# Substitutions in a nanobody against a DinB family protein

The target was a DinB family protein from Gemmatimonadota.

Target sequence: MPTATPRAERRWRAAVDEHQAALAAYLEAAERLPDEAWTRPWAPGKWTPAVITEHLAMTYRALVQEVRGGPGMKLKLTPLRRGLLKLLLLPHMLFHRTFPRGALAPREVRPESDGLPREQALAELRVLGEEFEREVERARAGGRRHVTHPYFGSIDLARGMRFAAVHIEHHTRQIASLR

Starting nanobody (the binder), numbered sequentially rather than by an antibody scheme: EVQLQASGGGLVQAGGSLRLSCAASGRTLRYYTMAWFRQAPGKEREFVTAIAGVLGYTSYTDSVKGRFTISRDNAKNTVYLEMNSLKPEDTAVYYCATGDRFTSRIGKNPEKYDYWGQGTQVTVSS

All structures and binding effects are computed estimates and would need testing by experiment.

## Y57K

The first candidate, Y57K in CDR2, was predicted to bind far more weakly than the reference (the best design so far, initially the starting nanobody). Binder Tyr57 had packed against target Leu116, Gln120 and Glu124 and hydrogen-bonded to the Gln120 backbone. With lysine, no reliable complex was obtained. A flexible, charged chain probably could not replace the ring's broad surface, even with a glutamate nearby.

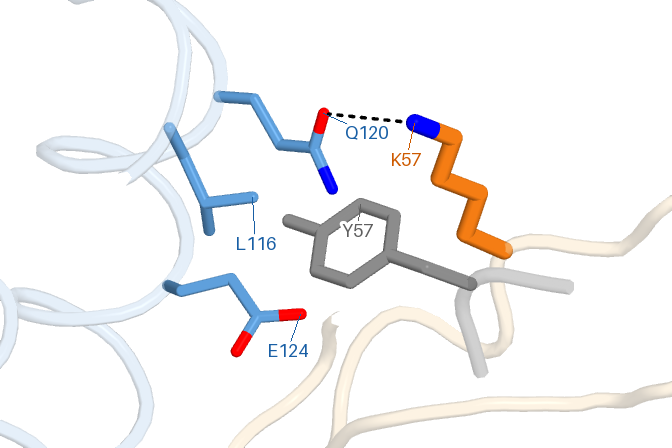
Y57K, with the old side chain in gray, the new one in orange, and target Leu116, Gln120 and Glu124 in blue. The close-ups each come from a single predicted structure, whose polar contacts are dashed; the discussion ignores those that don't recur across predictions.

## F102Y

For F102Y in CDR3, the computed verdict on binding was unfavorable. Binder Phe102 had packed against target Met58, Arg61, Ala62, Gln65 and Glu108, with backbone hydrogen bonds to Arg61 and Glu108. Tyrosine kept most of the packing and hydrogen-bonded to Gln65, but lost those backbone bonds, and binder Asp100 lost its salt bridge to target Arg107. The added hydroxyl may have displaced a closely fitted loop.

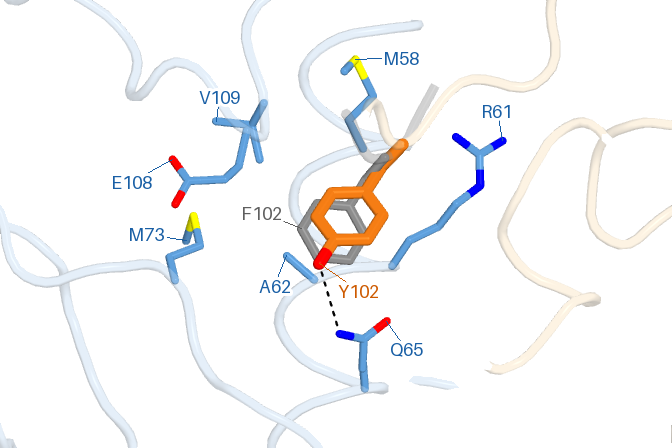
F102Y among target Met58, Arg61, Ala62, Gln65 and Glu108.

## D100E

Predicted binding deteriorated sharply after D100E in CDR3. Binder Asp100 had formed a salt bridge with Arg107 in a target loop, whereas the glutamate candidate could not be placed with confidence. Since the charge was unchanged, the position appeared sensitive to side-chain length.

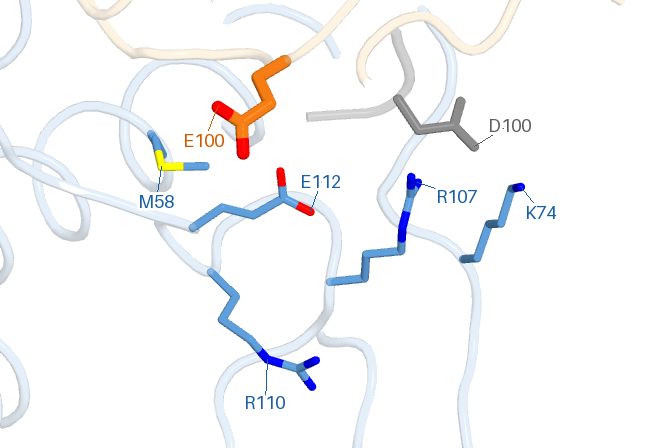
D100E laid onto the earlier design's pose, near target Lys74 and Arg107.

## Y31L

For the Y31L variant in CDR1, predicted affinity rose, and this candidate became the reference. Binder Tyr31 had packed against target Arg61, Val64, Gln65, Arg68 and Glu131 and hydrogen-bonded to Glu131. Leucine kept only the packing on Arg61, Val64 and Gln65, while binder Thr28 gained a hydrogen bond to target Arg68. Nonpolar contact with this helix apparently sufficed, although the smaller footprint did not itself explain the gain.

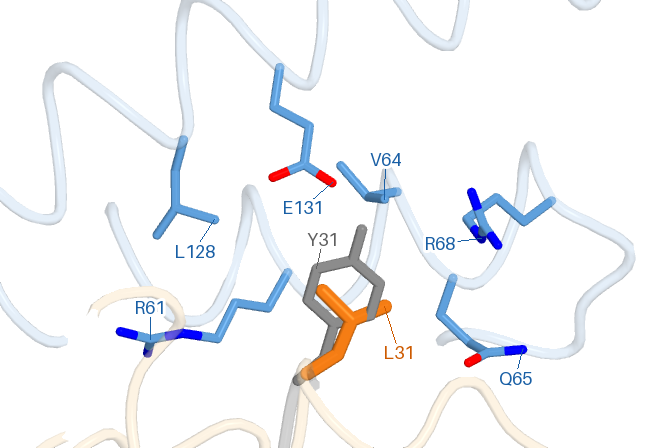
Y31L beside target Arg61, Val64, Gln65, Arg68 and Glu131.

## T28I

The binder bearing T28I in CDR1 outperformed the reference in the predictions and replaced it. Binder Thr28 had packed against and hydrogen-bonded to target Arg68, with a backbone hydrogen bond to Gln65. Isoleucine gave up the bond to Arg68, kept the backbone bond and packed against both residues. Covering the aliphatic parts of these long polar side chains was probably worth more than the lost bond.

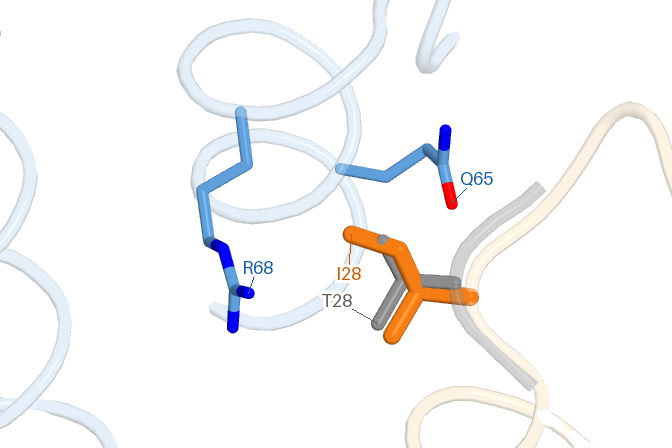
T28I beside target Gln65 and Arg68.

## D100F/D114Q

The D100F/D114Q candidate was expected to bind much more weakly than the reference. In its CDR3, the reference had salt bridges from Asp100 to target Lys74 and Arg107, and from Asp114 to target Arg107. Removing both charges left no credible pose. This basic patch probably needed acidic partners, but the individual effects could not be separated.

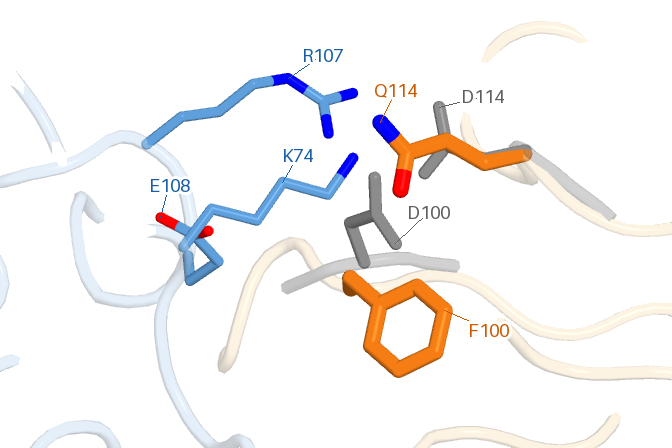
D100F/D114Q laid onto the earlier design's pose, near target Lys74, Arg107 and Glu108.

## F102M

The modelled effect of F102M on binding was strongly unfavorable. Binder Phe102 had lain between the target helix carrying Met58, Arg61, Ala62 and Gln65 and the loop carrying Glu108. Methionine yielded no dependable complex. Hydrophobicity alone seemed insufficient at a site that may require a flat, rigid ring.

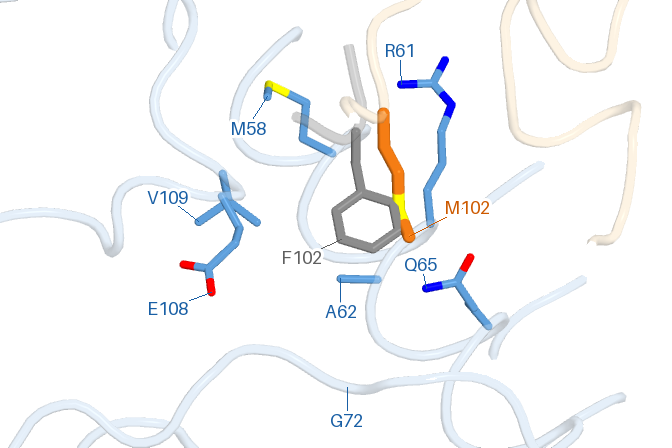
F102M among target Met58, Arg61, Ala62, Gln65, Gly72 and Glu108.

## R101W

After R101W in CDR3, computed binding deteriorated markedly. Binder Arg101 had formed a salt bridge with target Glu112 and hydrogen bonds to the backbones of Arg107 and Arg110. Tryptophan only grazed target Glu54 and Ser113, and the binder shifted, with its Ile28 and Leu31 losing contact with target Gln65. A bulky, neutral ring seemed unable to reproduce arginine's hold on the loop.

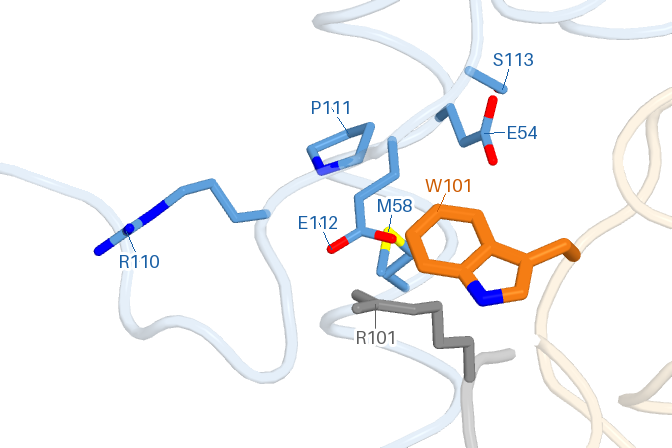
R101W, with the old binder laid onto the new pose, near target Glu54, Arg110, Glu112 and Ser113.

## I28S

With I28S, predicted affinity fell far below that of the reference. Binder Ser28 kept the backbone bond to target Gln65 and hydrogen-bonded to Arg68, as threonine had, but lost isoleucine's packing on both. Together with T28I, this suggested that nonpolar bulk mattered more here than a hydroxyl.

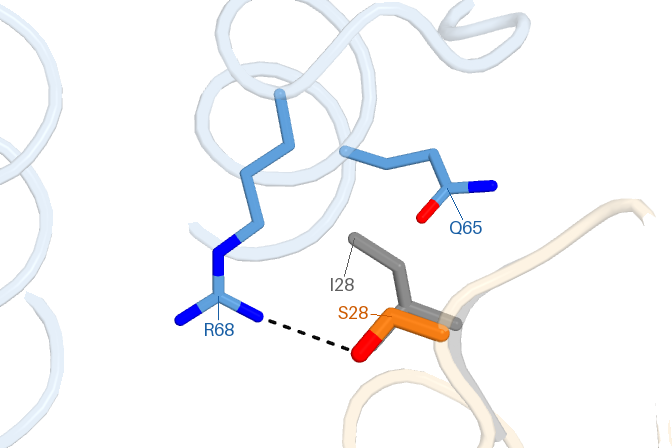
I28S beside target Gln65 and Arg68.

## T103D/R105N

The binder bearing T103D/R105N in CDR3 underperformed the reference by a wide computed margin. Binder Thr103 had hydrogen-bonded to target Glu54, while binder Arg105 had packed against target Leu116 and bonded to the backbone of target Asp114. The candidate's placement was uncertain. Aspartate may have been repelled by Glu54, and asparagine may have been too short to reach the loop, but neither was tested alone.

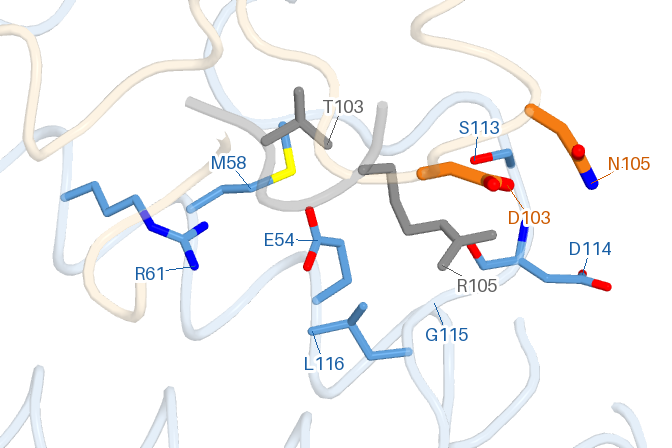
T103D/R105N laid onto the earlier design's pose, near target Glu54, Asp114, Gly115 and Leu116.

## T33A

The T33A candidate, altered in CDR1, was predicted to bind more strongly than the reference and took its place. Neither threonine nor alanine at this binder position made persistent contact with the target, so the contacts did not explain the gain. An indirect effect on the binder's loop conformation was possible.

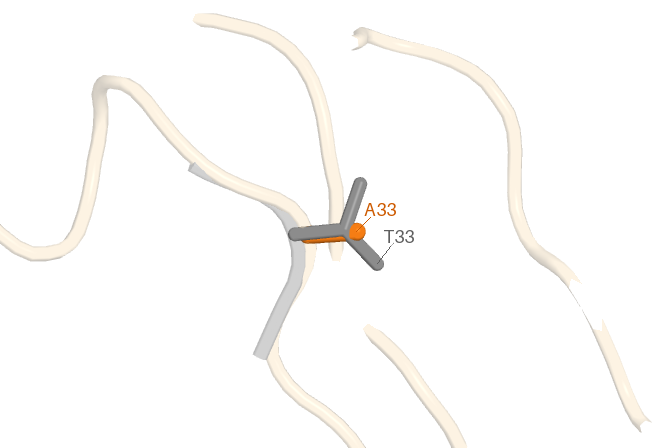
T33A, with no target residue close enough to be drawn.

## F102L/D114K

For F102L/D114K, the predicted verdict was very unfavorable. Binder Leu102 retained contact with target Arg61 and Ala62 but lost phenylalanine's contacts with Met58, Gln65, Gly72 and Glu108. Binder Lys114 made no lasting contact, whereas aspartate had formed a salt bridge with target Arg107. Both the reduced packing and the charge reversal could have contributed.

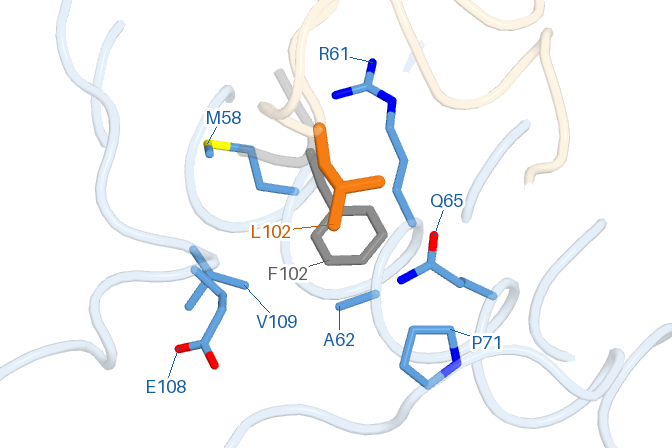
F102L among target Met58, Arg61, Ala62, Gln65 and Glu108.

## D100M/T103I

Modelled binding worsened greatly after D100M/T103I. Binder Asp100 had paired with target Arg107, and binder Thr103 had hydrogen-bonded to target Glu54. The nonpolar replacements could supply neither interaction, and no trustworthy pose emerged. Leaving charged target groups without partners was a plausible cause, though it could not be assigned to either substitution.

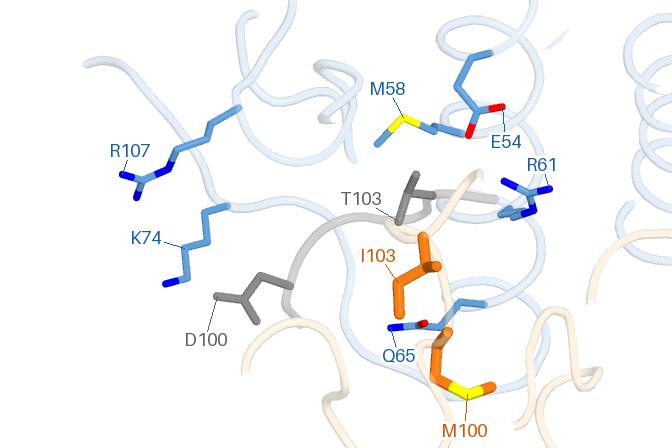
D100M/T103I near target Glu54, Met58, Lys74 and Arg107.

## R101E

For the R101E variant, expected affinity fell steeply, and no reliable binding mode was found. Binder Arg101 had paired with target Glu112 despite lying near the like-charged Arg107. Glutamate might have complemented Arg107, but would probably have repelled Glu112, and its side chain could not donate hydrogen bonds to the loop backbone.

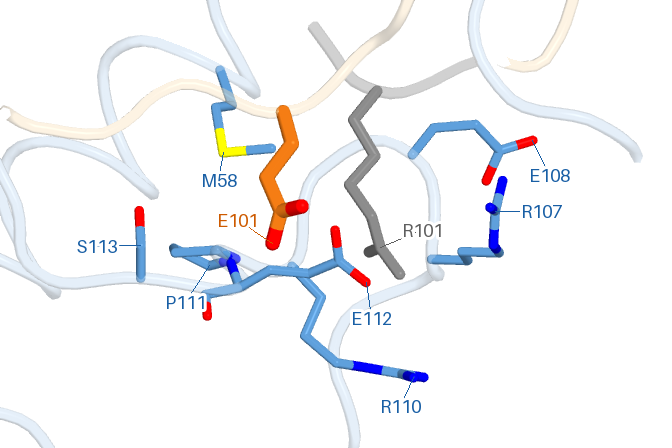
R101E laid onto the earlier design's pose, near target Arg107, Arg110 and Glu112.

## R27G

The binder bearing R27G in CDR1 performed far below the reference in the predictions. Both arginine and glycine made only marginal contact with target Gln65, so direct contacts did not account for the loss. Elsewhere, binder Phe102 lost its packing on target Gly72, and binder Asp114 lost its salt bridge to target Arg107. Glycine may have loosened CDR1 and disturbed the binder's seating.

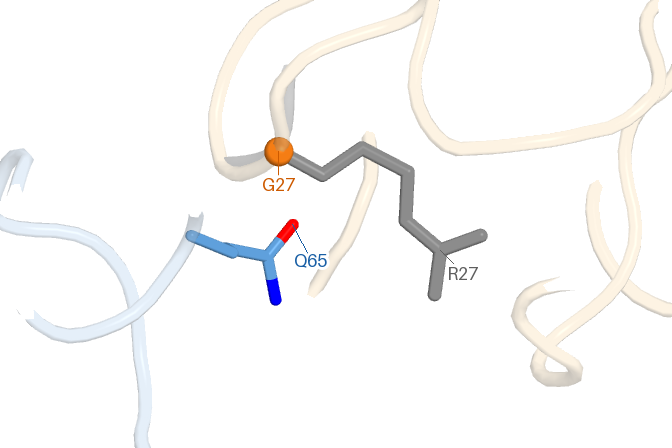
R27G near target Gln65.

## R101K

The R101K candidate was computed to bind far more weakly than the reference. Binder Lys101 kept the salt bridge to target Glu112 and the bonds to the Arg107 and Arg110 backbones, losing only the packing against Arg107. So small a change did not fully explain the penalty. With tryptophan and glutamate also disfavored, the site appeared to need arginine's planar guanidinium group as well as its charge.

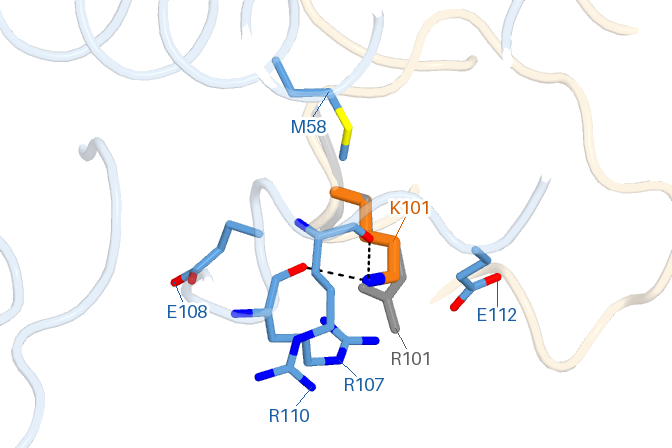
R101K beside target Arg107, Arg110 and Glu112.

## Y57G/R105P

The computed assessment of Y57G/R105P was highly unfavorable, with no convincing complex. Binder Tyr57 had covered target Leu116, Gln120 and Glu124, and binder Arg105 had packed against target Gly115 and Leu116 while bonding to the backbone of target Asp114. The substitutions removed both large side chains around Leu116, and proline may also have distorted CDR3. Their separate contributions were unknown.

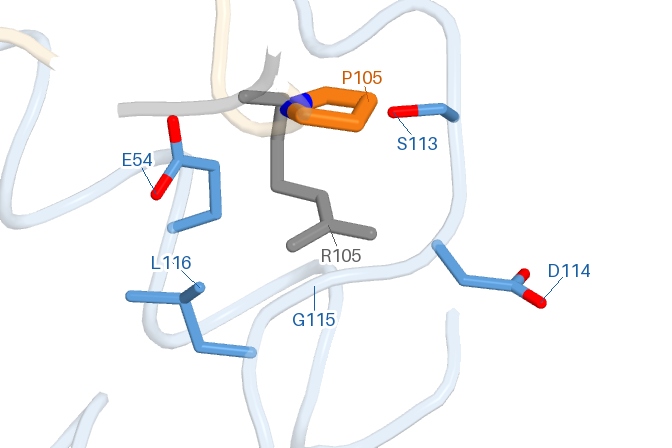
R105P laid onto the earlier design's pose, near target Asp114, Gly115 and Leu116.

## L31Y/K108R

Predicted binding improved after L31Y/K108R, and this candidate became the reference. The restored binder Tyr31 kept leucine's packing on target Arg61, Val64 and Gln65, added packing on Arg68, and hydrogen-bonded to Arg68 and Glu131. Binder position 108, in CDR3, had no stable target contact as either lysine or arginine. Leucine had been preferred before T28I and T33A were present, so the gain could reflect tyrosine in its new surroundings, an indirect effect of Arg108, or both.

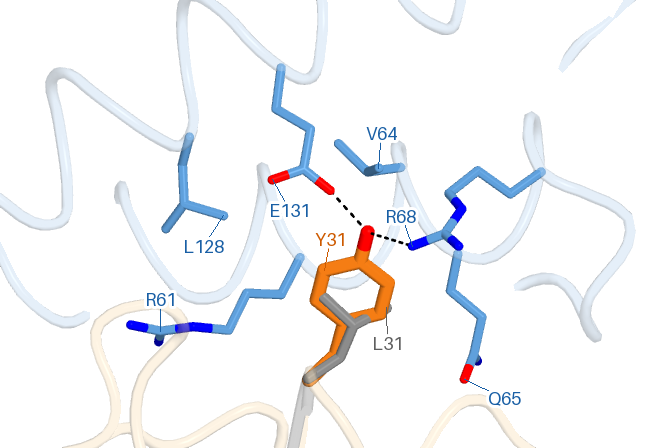
L31Y beside target Arg61, Val64, Gln65, Arg68 and Glu131.

## Final design and preferences of the target

The best design overall carried T28I/T33A/K108R, with position 31 returned to tyrosine. Its interface was modelled with confidence, and it was predicted to bind far more strongly than the starting nanobody.

Final sequence: EVQLQASGGGLVQAGGSLRLSCAASGRILRYYAMAWFRQAPGKEREFVTAIAGVLGYTSYTDSVKGRFTISRDNAKNTVYLEMNSLKPEDTAVYYCATGDRFTSRIGRNPEKYDYWGQGTQVTVSS

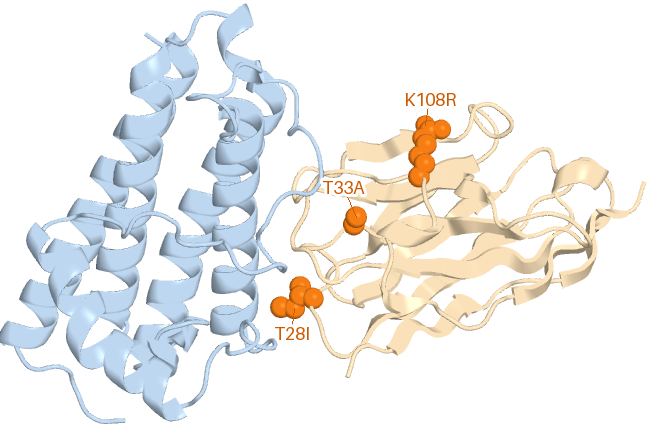
The whole final complex, with the target in pale blue, the binder in pale orange and the side chains that differ from the start as orange spheres.

The predictions favored keeping the core of CDR3 intact. The binder needed a short acid at position 100 facing target Lys74 and Arg107, arginine at 101 engaging target Glu112 and the adjacent backbone, and phenylalanine at 102 against the target helix from Met58 to Gln65. Binder Thr103 and Ser104 supplied hydrogen bonds to target Glu54, binder Arg105 reached the loop around target Leu116, and binder Asp114 paired with target Arg107. Evidence for positions 103, 105 and 114 came only from paired substitutions, and 104 was not varied.

In CDR1, the predictions favored nonpolar bulk at position 28 against target Gln65 and Arg68, and either leucine or tyrosine at 31, depending on the accompanying substitutions. Alanine at 33 was favored without a direct contact. In CDR2, an aromatic ring at 57 suited target Leu116, Gln120 and Glu124, while the unvaried binder Val54 and Leu55 packed along the same target helix.

The changes to avoid were removal or reversal of the paired charges, glycine at binder position 27, serine at 28 and lysine at 57. Even the conservative D100E, R101K and F102Y were predicted to weaken binding, suggesting that this target selected for side-chain shape as well as chemical class.